An exposed β-strand poses a particular chemical problem for a binder. Its backbone amides and carbonyls can already hydrogen-bond with water, so a partner must replace that water with well-aligned groups of its own while accommodating the side chains on either face. The site considered here, on a DUF4249 family protein from Larkinella, combined such a strand, part polar and part hydrophobic, with a neighbouring loop bearing both acidic and basic residues. The binder was a nanobody of 125 residues.

The target sequence was: MKLKKYFILVFISLLGGCADRSFWVDDVSEKQTFIVKKSSPIPMIDPLVKVYVKGYLDGKALVYIPNGPGIIDDFYTIKLNKGYIKKGLSRAFTYQQFSIVYQPITAKSGHLEIDVDAP

The starting nanobody was: QVQLVESGGGVVQTGDSLMLSCTVSGHTSSILASGWFRQTPRKQREFVAAILTIGGLTIYGNSVKGRFTVSRDNAKNMVYLRMNSLKPEDTAVYFCAVINQGNVRVQRAESYNYWGQGTQVTVSS

Modelled complex:
């Protein structure tokens, strides 16, 4: 049964603040790129970016923030293994705009939600 | 407001190369990504390629990866799509589009706020 996005968002965004920051990975067999823009226009007030990933995968994948051309930096990477997923990272990242990449390795089926807190 | 005008479409043969151009004008400082989509009469609009304004990350659809190259000339406000090794299945109307609001998926047409009128590319056998 496919999960409807409204059902998940009700529990995550009780105050209505996270709806545009939740990304549903609707085909976990495909690489997907999300553009994220920080809520505050003033850099350096709160540099922490928090990324949370939950769902289920039948294989391995990565979720990462690119930090330079062609570079996947372990410091900005969440490694995902087969099975139930509930993982995150919290890192200082001062750019007002950045991307989050979902990259399958062996995953072909499943469902993921990526929640981003980038004040 | 952003205005987009595509050019460079035409009729070519299988194996040929073609370069599409997109002139971007208006409030260009708000653009977060520039991309290309294509559409045939019987199919939904297909993502082709995109380039992010900051960092220059390029993203390609699976059917064109390795054959097409997207690029941007910020000084001229131009977006380009170089298409190599063209196949009959590349025949479509090609649209240039831009994203100006964040928190969106780059590969999805609904993420793009401004669109050009499209240019026809026809690849003969």
């Amino acid at each position: 049964m496919k999960l409807k996005k409204y059902f998940i968002l009700v529990f995550i965004s009780l105050l209505g603040g996270c709806a545009d920051r939740s990304f549903w990975v609707d085909d976990v067999s495909e690489k997907q790129t999300f553009i994220v823009k920080k809520s505050s226009p003033i850099p350096m007030i709160d540099p922490l970016v928090k990324v949370y990933v939950k769902g289920y995968l039948d294989g391995k994948a990565l979720v990462y923030i690119p930090n330079g051309p062609g570079i996947i930096d372990d410091f900005y990477t969440i490694k995902l293994n087969k099975g139930y997923i509930k993982k995150g990272l919290s890192r200082a990242f001062t750019y007002q705009q950045f991307s989050i990449v979902y990259q399958p390795i062996t995953a072909k089926s499943g469902h993921l939600e990526i929640d981003v807190d980038a004040p | 407001q952003v205005q987009l005008v595509e050019s460079g479409g035409g009729v070519v043969q299988t194996g040929d190369s073609l370069m599409l151009s997109c002139t971007v004008s208006g409030h260009t400082s708000s653009i977060l990504a520039s991309g290309w989509f294509r559409q045939t009469p019987r199919k939904q609009r297909e993502f082709v390629a995109a380039i992010l304004t900051i960092g220059g990350l390029t993203i390609y659809g699976n059917s064109v990866k390795g054959r097409f190259t997207v690029s941007r000339d910020n000084a001229k406000n131009m977006v380009y799509l170089r298409m190599n090794s063209l196949k009959p299945e590349d025949t479509a109307v090609y649209f240039c589009a831009v994203i100006n609001q964040g928190n969106v998926r780059v590969q999805r047409a609904e993420s793009y706020n401004y669109w050009g009128q499209g240019t026809q590319v026809t690849v003969s056998s």

All structures and effects on binding described here came from computer prediction, and none was measured. Residues are numbered sequentially along each chain, without an antibody numbering scheme.

In the starting model, the nanobody's CDR3 loop ran alongside the target strand. Binder N103 and V104 paired backbone to backbone with target I35, and binder V106 did the same with target T33. Binder R105 and R108 formed salt bridges with target D26, while CDR1 and CDR2 supplied hydrophobic packing. This design served as the first lead, and each step introduced a set of mutations into the current lead, the best design found up to that point.

Step 1 introduced A33Y in CDR1 with R105N and Q107N in CDR3. In simulations with the target, this variant was predicted to bind more favorably than the starting design. Binder A33 had only grazed target I35, whereas tyrosine packed against it and hydrogen-bonded to target S99. At binder position 105, asparagine gave up arginine's links to target D26 and the W24 backbone, but stayed against F34 and gained a hydrogen bond to Q32. Binder N107 kept glutamine's contacts with target Q32 and T33 and also reached the K31 backbone. Short amides may have suited the close spacing of paired strands, although no mutation was tested alone. All three were carried forward.

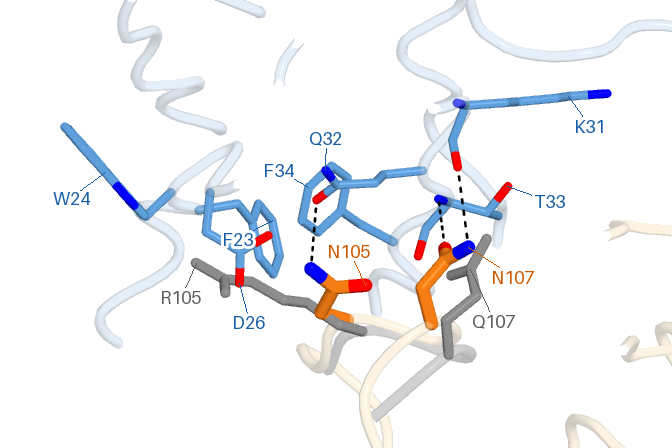
Binder mutations R105N and Q107N near target D26 and K31 to F34, with old side chains in gray, new ones in orange and target residues in blue. Only one of the repeated predictions is pictured each time, with dashes for its possible hydrogen bonds; some don't hold up in repeat predictions, and the text doesn't count them.

Step 2 combined Y33A with N103Q. The predicted affinity trailed that of the current lead, which was retained. Returning binder position 33 to alanine removed the hydrogen bond to target S99 and most of the contact with I35. Binder Q103 preserved the backbone pairing and added packing against target V36, but lost asparagine's hydrogen bond to the target K37 backbone. Either mutation could have been responsible.

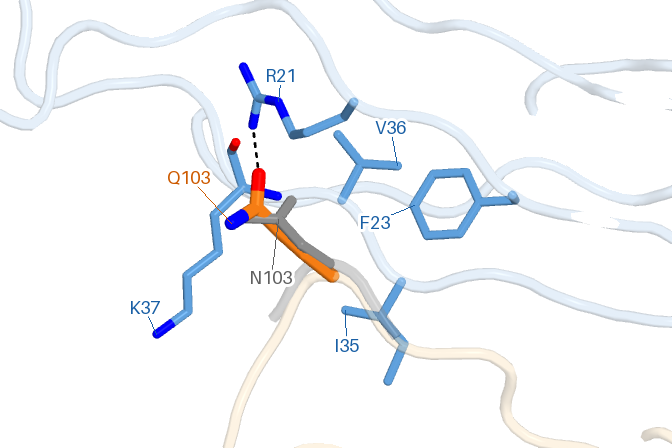
Binder mutation N103Q beside target R21, I35, V36 and K37.

Step 3 made L52M, I59K and V106L, which together seemed to hurt predicted binding severely and were discarded. In the current lead, binder V106 paired with the target T33 backbone and nestled against T33, F34 and I35. Binder I59 also rested on target T33, while binder L52 made only glancing contact. The variant could not be placed reliably, so its contacts were unknown. Replacing a β-branched, strand-favoring valine and putting a charge at a packing position were both plausible costs.

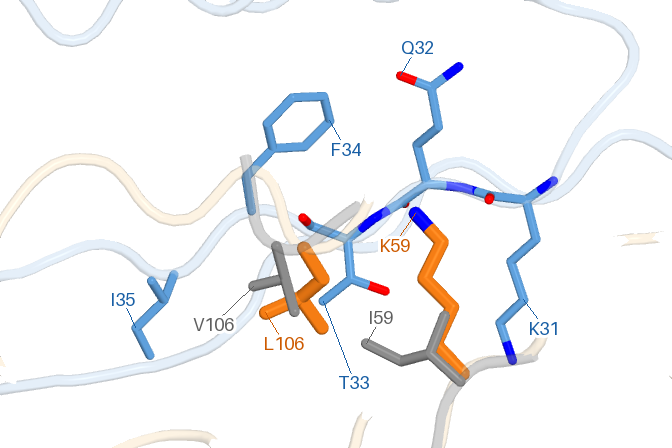
Binder mutations V106L and I59K, superimposed on the earlier design's pose beside target K31 to I35.

Step 4 paired L52Y with N103T. The resulting sequence was predicted to bind far more loosely, and the current lead stood. Binder L52 had lightly touched target I35 and S99, and binder N103 had lain against target R21 while hydrogen-bonding to the I35 and K37 backbones. Again no trustworthy arrangement emerged. Threonine may have lacked asparagine's reach, or tyrosine may have been too bulky.

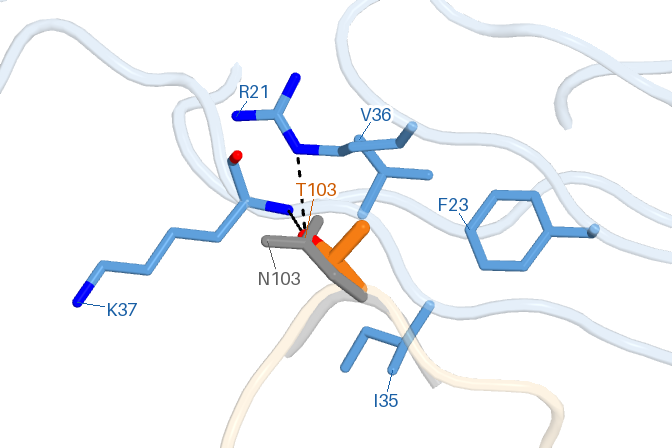
Binder mutation N103T with target R21, F23 and I35 to K37.

Step 5 introduced L52I and G102F. In simulations of the complex, the variant was predicted to bind more favorably than the current lead, which it replaced. Binder G102, having no side chain, had scarcely met the target, but phenylalanine lay against target I35, K37 and Q97. An aromatic ring can cover both a hydrophobic residue and the methylene groups of long polar ones. Binder I52 merely brushed target S99, so the ring was the likelier contributor, though the two were not separated. Elsewhere, binder T58 and I59 gained contact with target K31, while binder L32 and V106 lost their packing against target I35 and F34, respectively.

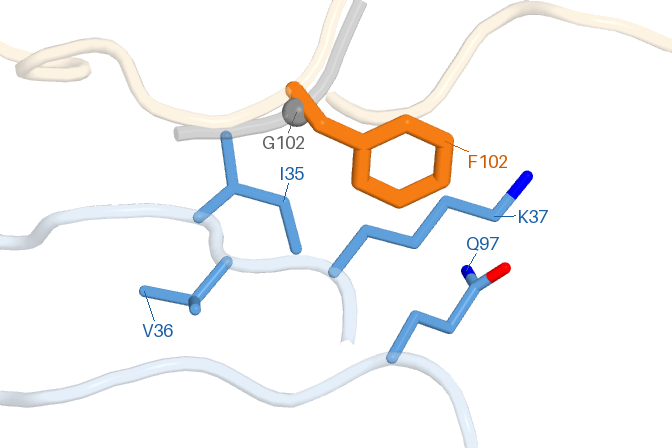
Binder mutation G102F among target I35, V36, K37 and Q97.

Step 6 tested Y33R with N107S. The computed affinity fell far below that of the current lead, and neither mutation was kept. Binder Y33 had engaged target I35 and S99, and binder N107 had hydrogen-bonded to the target backbone at K31 and T33. With no dependable model of the variant, the explanation remained conjecture: serine might have been too short to span those backbone groups, and arginine would have brought a charge close to a hydrophobic side chain.

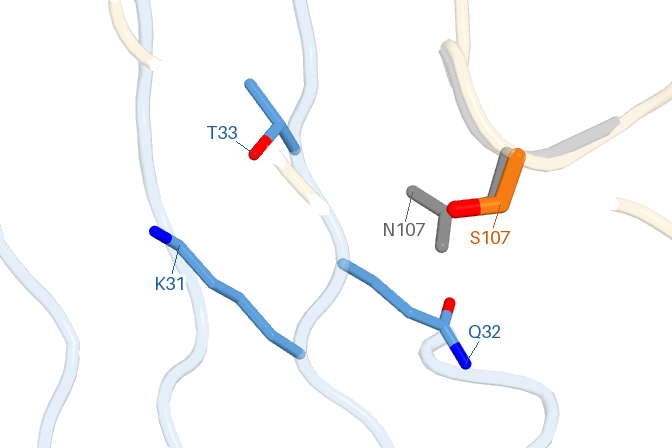
Binder mutation N107S, overlaid on the earlier design's pose next to target K31, Q32 and T33.

Step 7 made L57M and R108N. The pair appeared to weaken modelled binding and was set aside. Methionine at binder position 57 packed against target P66 in place of V101. Binder N108 found no lasting partner, where arginine had formed a salt bridge with target D26. The contacts of binder T58 and I59 with target K31 also disappeared. Losing the charge pair was a reasonable explanation, but the changes in CDR2 could have mattered as well.

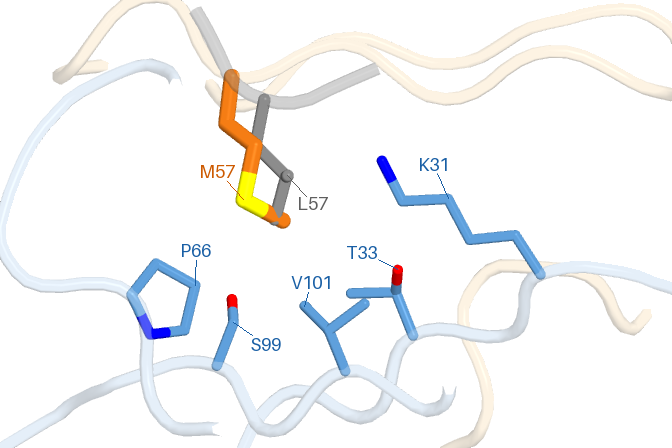
Binder mutation L57M with target K31, P66 and V101.

Step 8 combined L32D with F102L. This sequence was expected to bind much more loosely than the current lead and was dropped. Binder L32 had sat at the margin of target I35 and Q97, both of which binder F102 covered. The variant's position on the target was too uncertain to interpret. A carboxylate is costly to desolvate beside a nonpolar patch, and leucine offers less surface than phenylalanine, so both mutations may have undermined the same region.

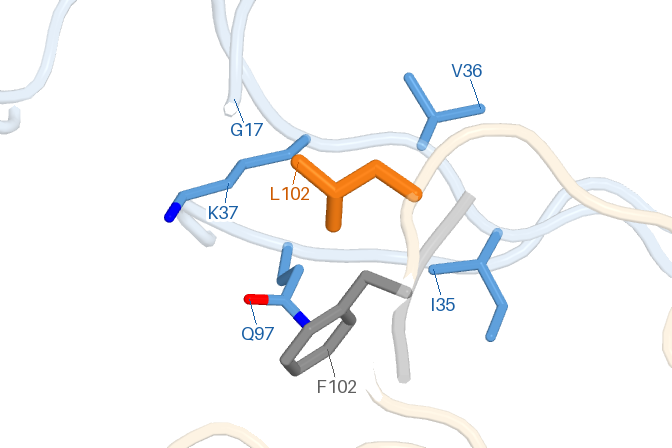
Binder mutation F102L near target I35, K37 and Q97.

Step 9 introduced Y33A and G56D. In the modelled complex, the variant bound about as favorably as the current lead, which stayed in place. Binder position 56 made no persistent contact as either glycine or aspartate. Alanine at binder position 33 again forfeited tyrosine's interactions, but binder L32, I52 and I54 now settled against target I35, T33 and Q97, respectively. This repacking may have compensated, suggesting that tyrosine was dispensable in this background.

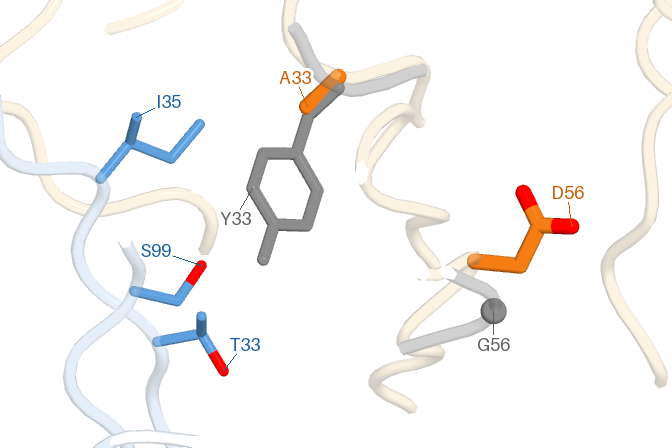
Binder mutations Y33A and G56D with target T33, I35 and S99.

Step 10 brought together L32F, F102W and N103D. Their predicted affinity lagged far behind that of the current lead, and they were rejected. Binder F32 remained peripheral, and binder W102 kept phenylalanine's contacts while adding target V36. Binder D103 retained the hydrogen bonds to the target backbone and gained a salt bridge with R21. Although binder I59 lost its packing against target K31, the contacts did not explain so large a decline. A richer set of contacts was evidently no guarantee of a better prediction.

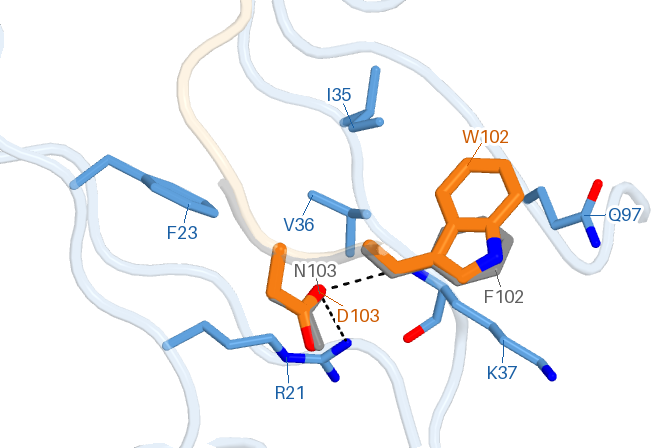
Binder mutations N103D and F102W beside target R21, I35 to K37 and Q97.

Step 11 made Y33A, T53N and L57D. The set seemed to help predicted binding, and the variant became the current lead. At binder position 57, leucine's packing against target V101 gave way to a salt bridge between aspartate and target K31, a natural match for a lysine on a loop. Binder position 53 had no stable contact before or after. As tyrosine left binder position 33, binder L32 and I52 again packed against target I35 and T33, and the binder's framework residue N62 gained a backbone hydrogen bond to target E30. Because Y33A had brought no gain in its earlier combinations, the salt bridge was an attractive explanation, though it was not isolated.

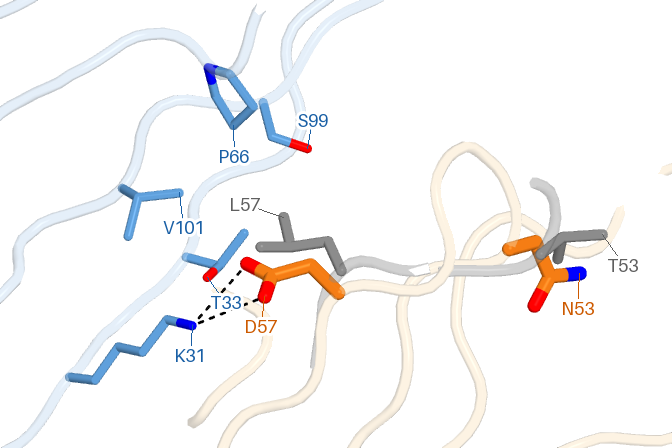
Binder mutations L57D and T53N with target K31, T33 and V101.

Step 12 introduced D57H, N105G and N107H. The sequence containing them was predicted to bind far more loosely and was not pursued. Binder H57 touched target V101 but offered K31 a hydrogen bond in place of the salt bridge. Binder G105 lost the hydrogen bond to target Q32 and most of the contact with F34. Binder H107 hydrogen-bonded to target D26 and Q32 instead of the K31 and T33 backbones, and binder N62 lost its backbone bond to target E30. Any of these changes, or glycine's added flexibility, could have contributed.

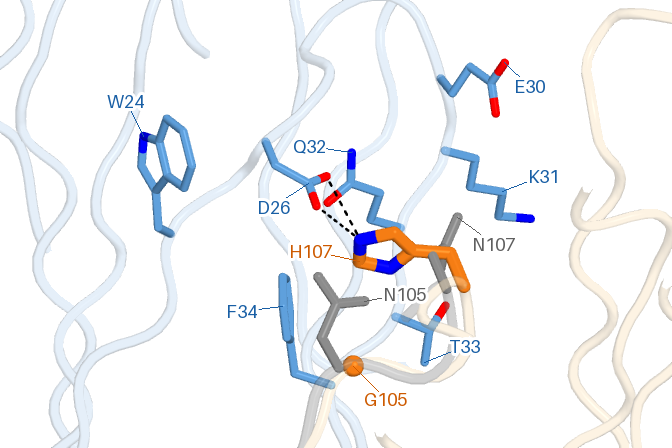
Binder mutations N107H and N105G alongside target D26 and E30 to F34.

Step 13 paired F102L with N103Q. In the modelled complex, the variant bound much less favorably, leaving the current lead unchanged. Binder L102 still reached target K37 and Q97 but no longer covered I35. Binder Q103 added packing against target R21 and V36 and this time kept the hydrogen bond to the K37 backbone, so losing that bond could not be a general explanation for glutamine's results. Reduced coverage of target I35 was a plausible cause, although binder V104 gained some packing there and neither mutation was examined alone.

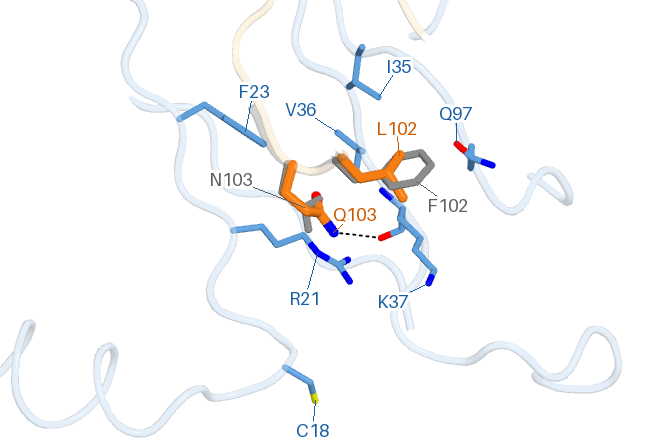
Binder mutations N103Q and F102L with target R21, I35 to K37 and Q97.

Step 14 tested I54Q, T58S and V106G. The computed affinity was lower than that of the current lead, which was kept. Binder Q54 only skimmed the target, and binder S58 preserved the backbone hydrogen bond to target K31. Binder G106 still paired with target T33 but lost valine's packing against T33 and I35, while the backbone bond from binder N62 to target E30 also vanished. The result suggested that position 106 contributed through its side chain as well as its backbone.

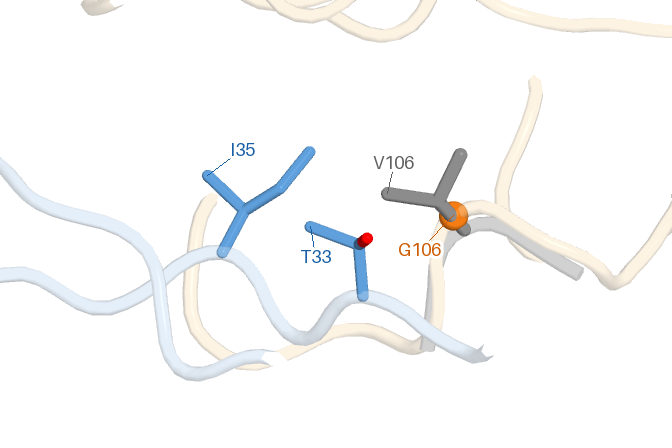
Binder mutation V106G opposite target T33 and I35.

Step 15 made G55K, V104L and N105S, which seemed to hurt predicted binding and were not adopted. Binder G55 had lain just within reach of target P69, whereas lysine packed against target G68 and Y95. Binder L104 maintained the backbone pairing with target I35. Binder S105 stayed against target F34 but lost the hydrogen bond to Q32. That loss, shared with glycine at this position, may have mattered, as may leucine's weaker preference for a strand.

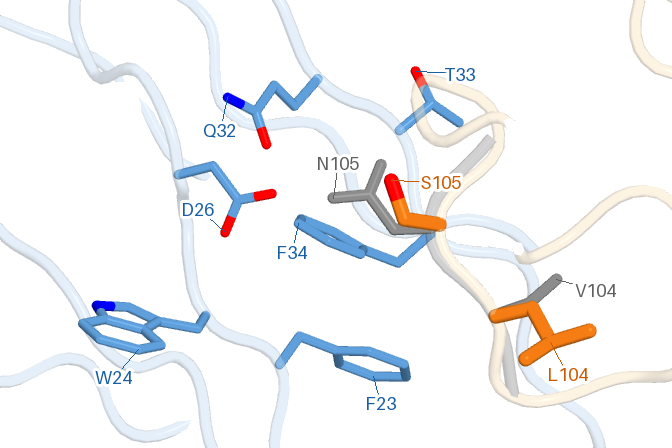
Binder mutations V104L and N105S near target F23, W24 and Q32 to F34.

The best design overall was the product of step 11, which was predicted to bind far better than the starting nanobody. It carried L52I, T53N, L57D, G102F, R105N and Q107N, with position 33 restored to alanine, and its interface was modelled with confidence.

Its sequence was: QVQLVESGGGVVQTGDSLMLSCTVSGHTSSILASGWFRQTPRKQREFVAAIINIGGDTIYGNSVKGRFTVSRDNAKNMVYLRMNSLKPEDTAVYFCAVINQFNVNVNRAESYNYWGQGTQVTVSS

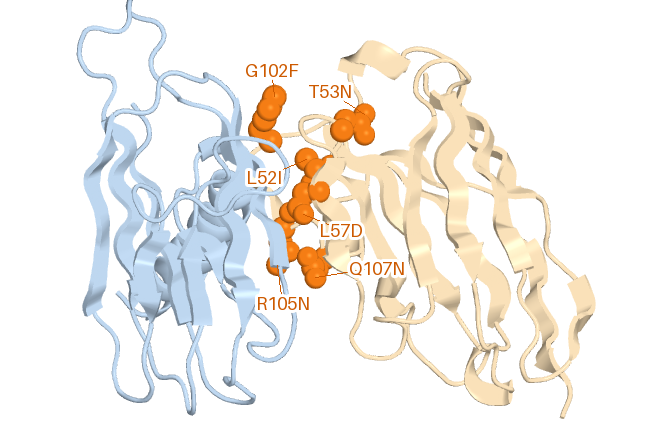
The whole final complex, with the target in pale blue, the binder in pale orange and side chains that differ from the start as orange spheres.

Taken together, the predictions favored a binder whose CDR3 paired with the target strand at T33 and I35 through the backbones of binder residues 103, 104 and 106. Along this segment they favored valine at 104 and 106 and asparagine at 103, 105 and 107, where short amides could hydrogen-bond to the target backbone or to Q32. Phenylalanine at binder position 102 covered the patch formed by target I35, K37 and Q97, supported by aliphatic packing from binder L32, I52 and I59. Complementary charges completed the interface, with binder D57 facing target K31 and binder R108 facing target D26. Binder position 33 could remain small once its neighbours supplied the packing.

The predictions disfavored variants that put glycine into the paired segment, replaced its asparagines or valines, exchanged binder F102 for leucine or tryptophan, removed either of those salt bridges, or placed a charge at binder position 32, 33 or 59. Because every mutation was made in combination with others, these preferences were inferences from recurring patterns, and whether the design really binds remained untested.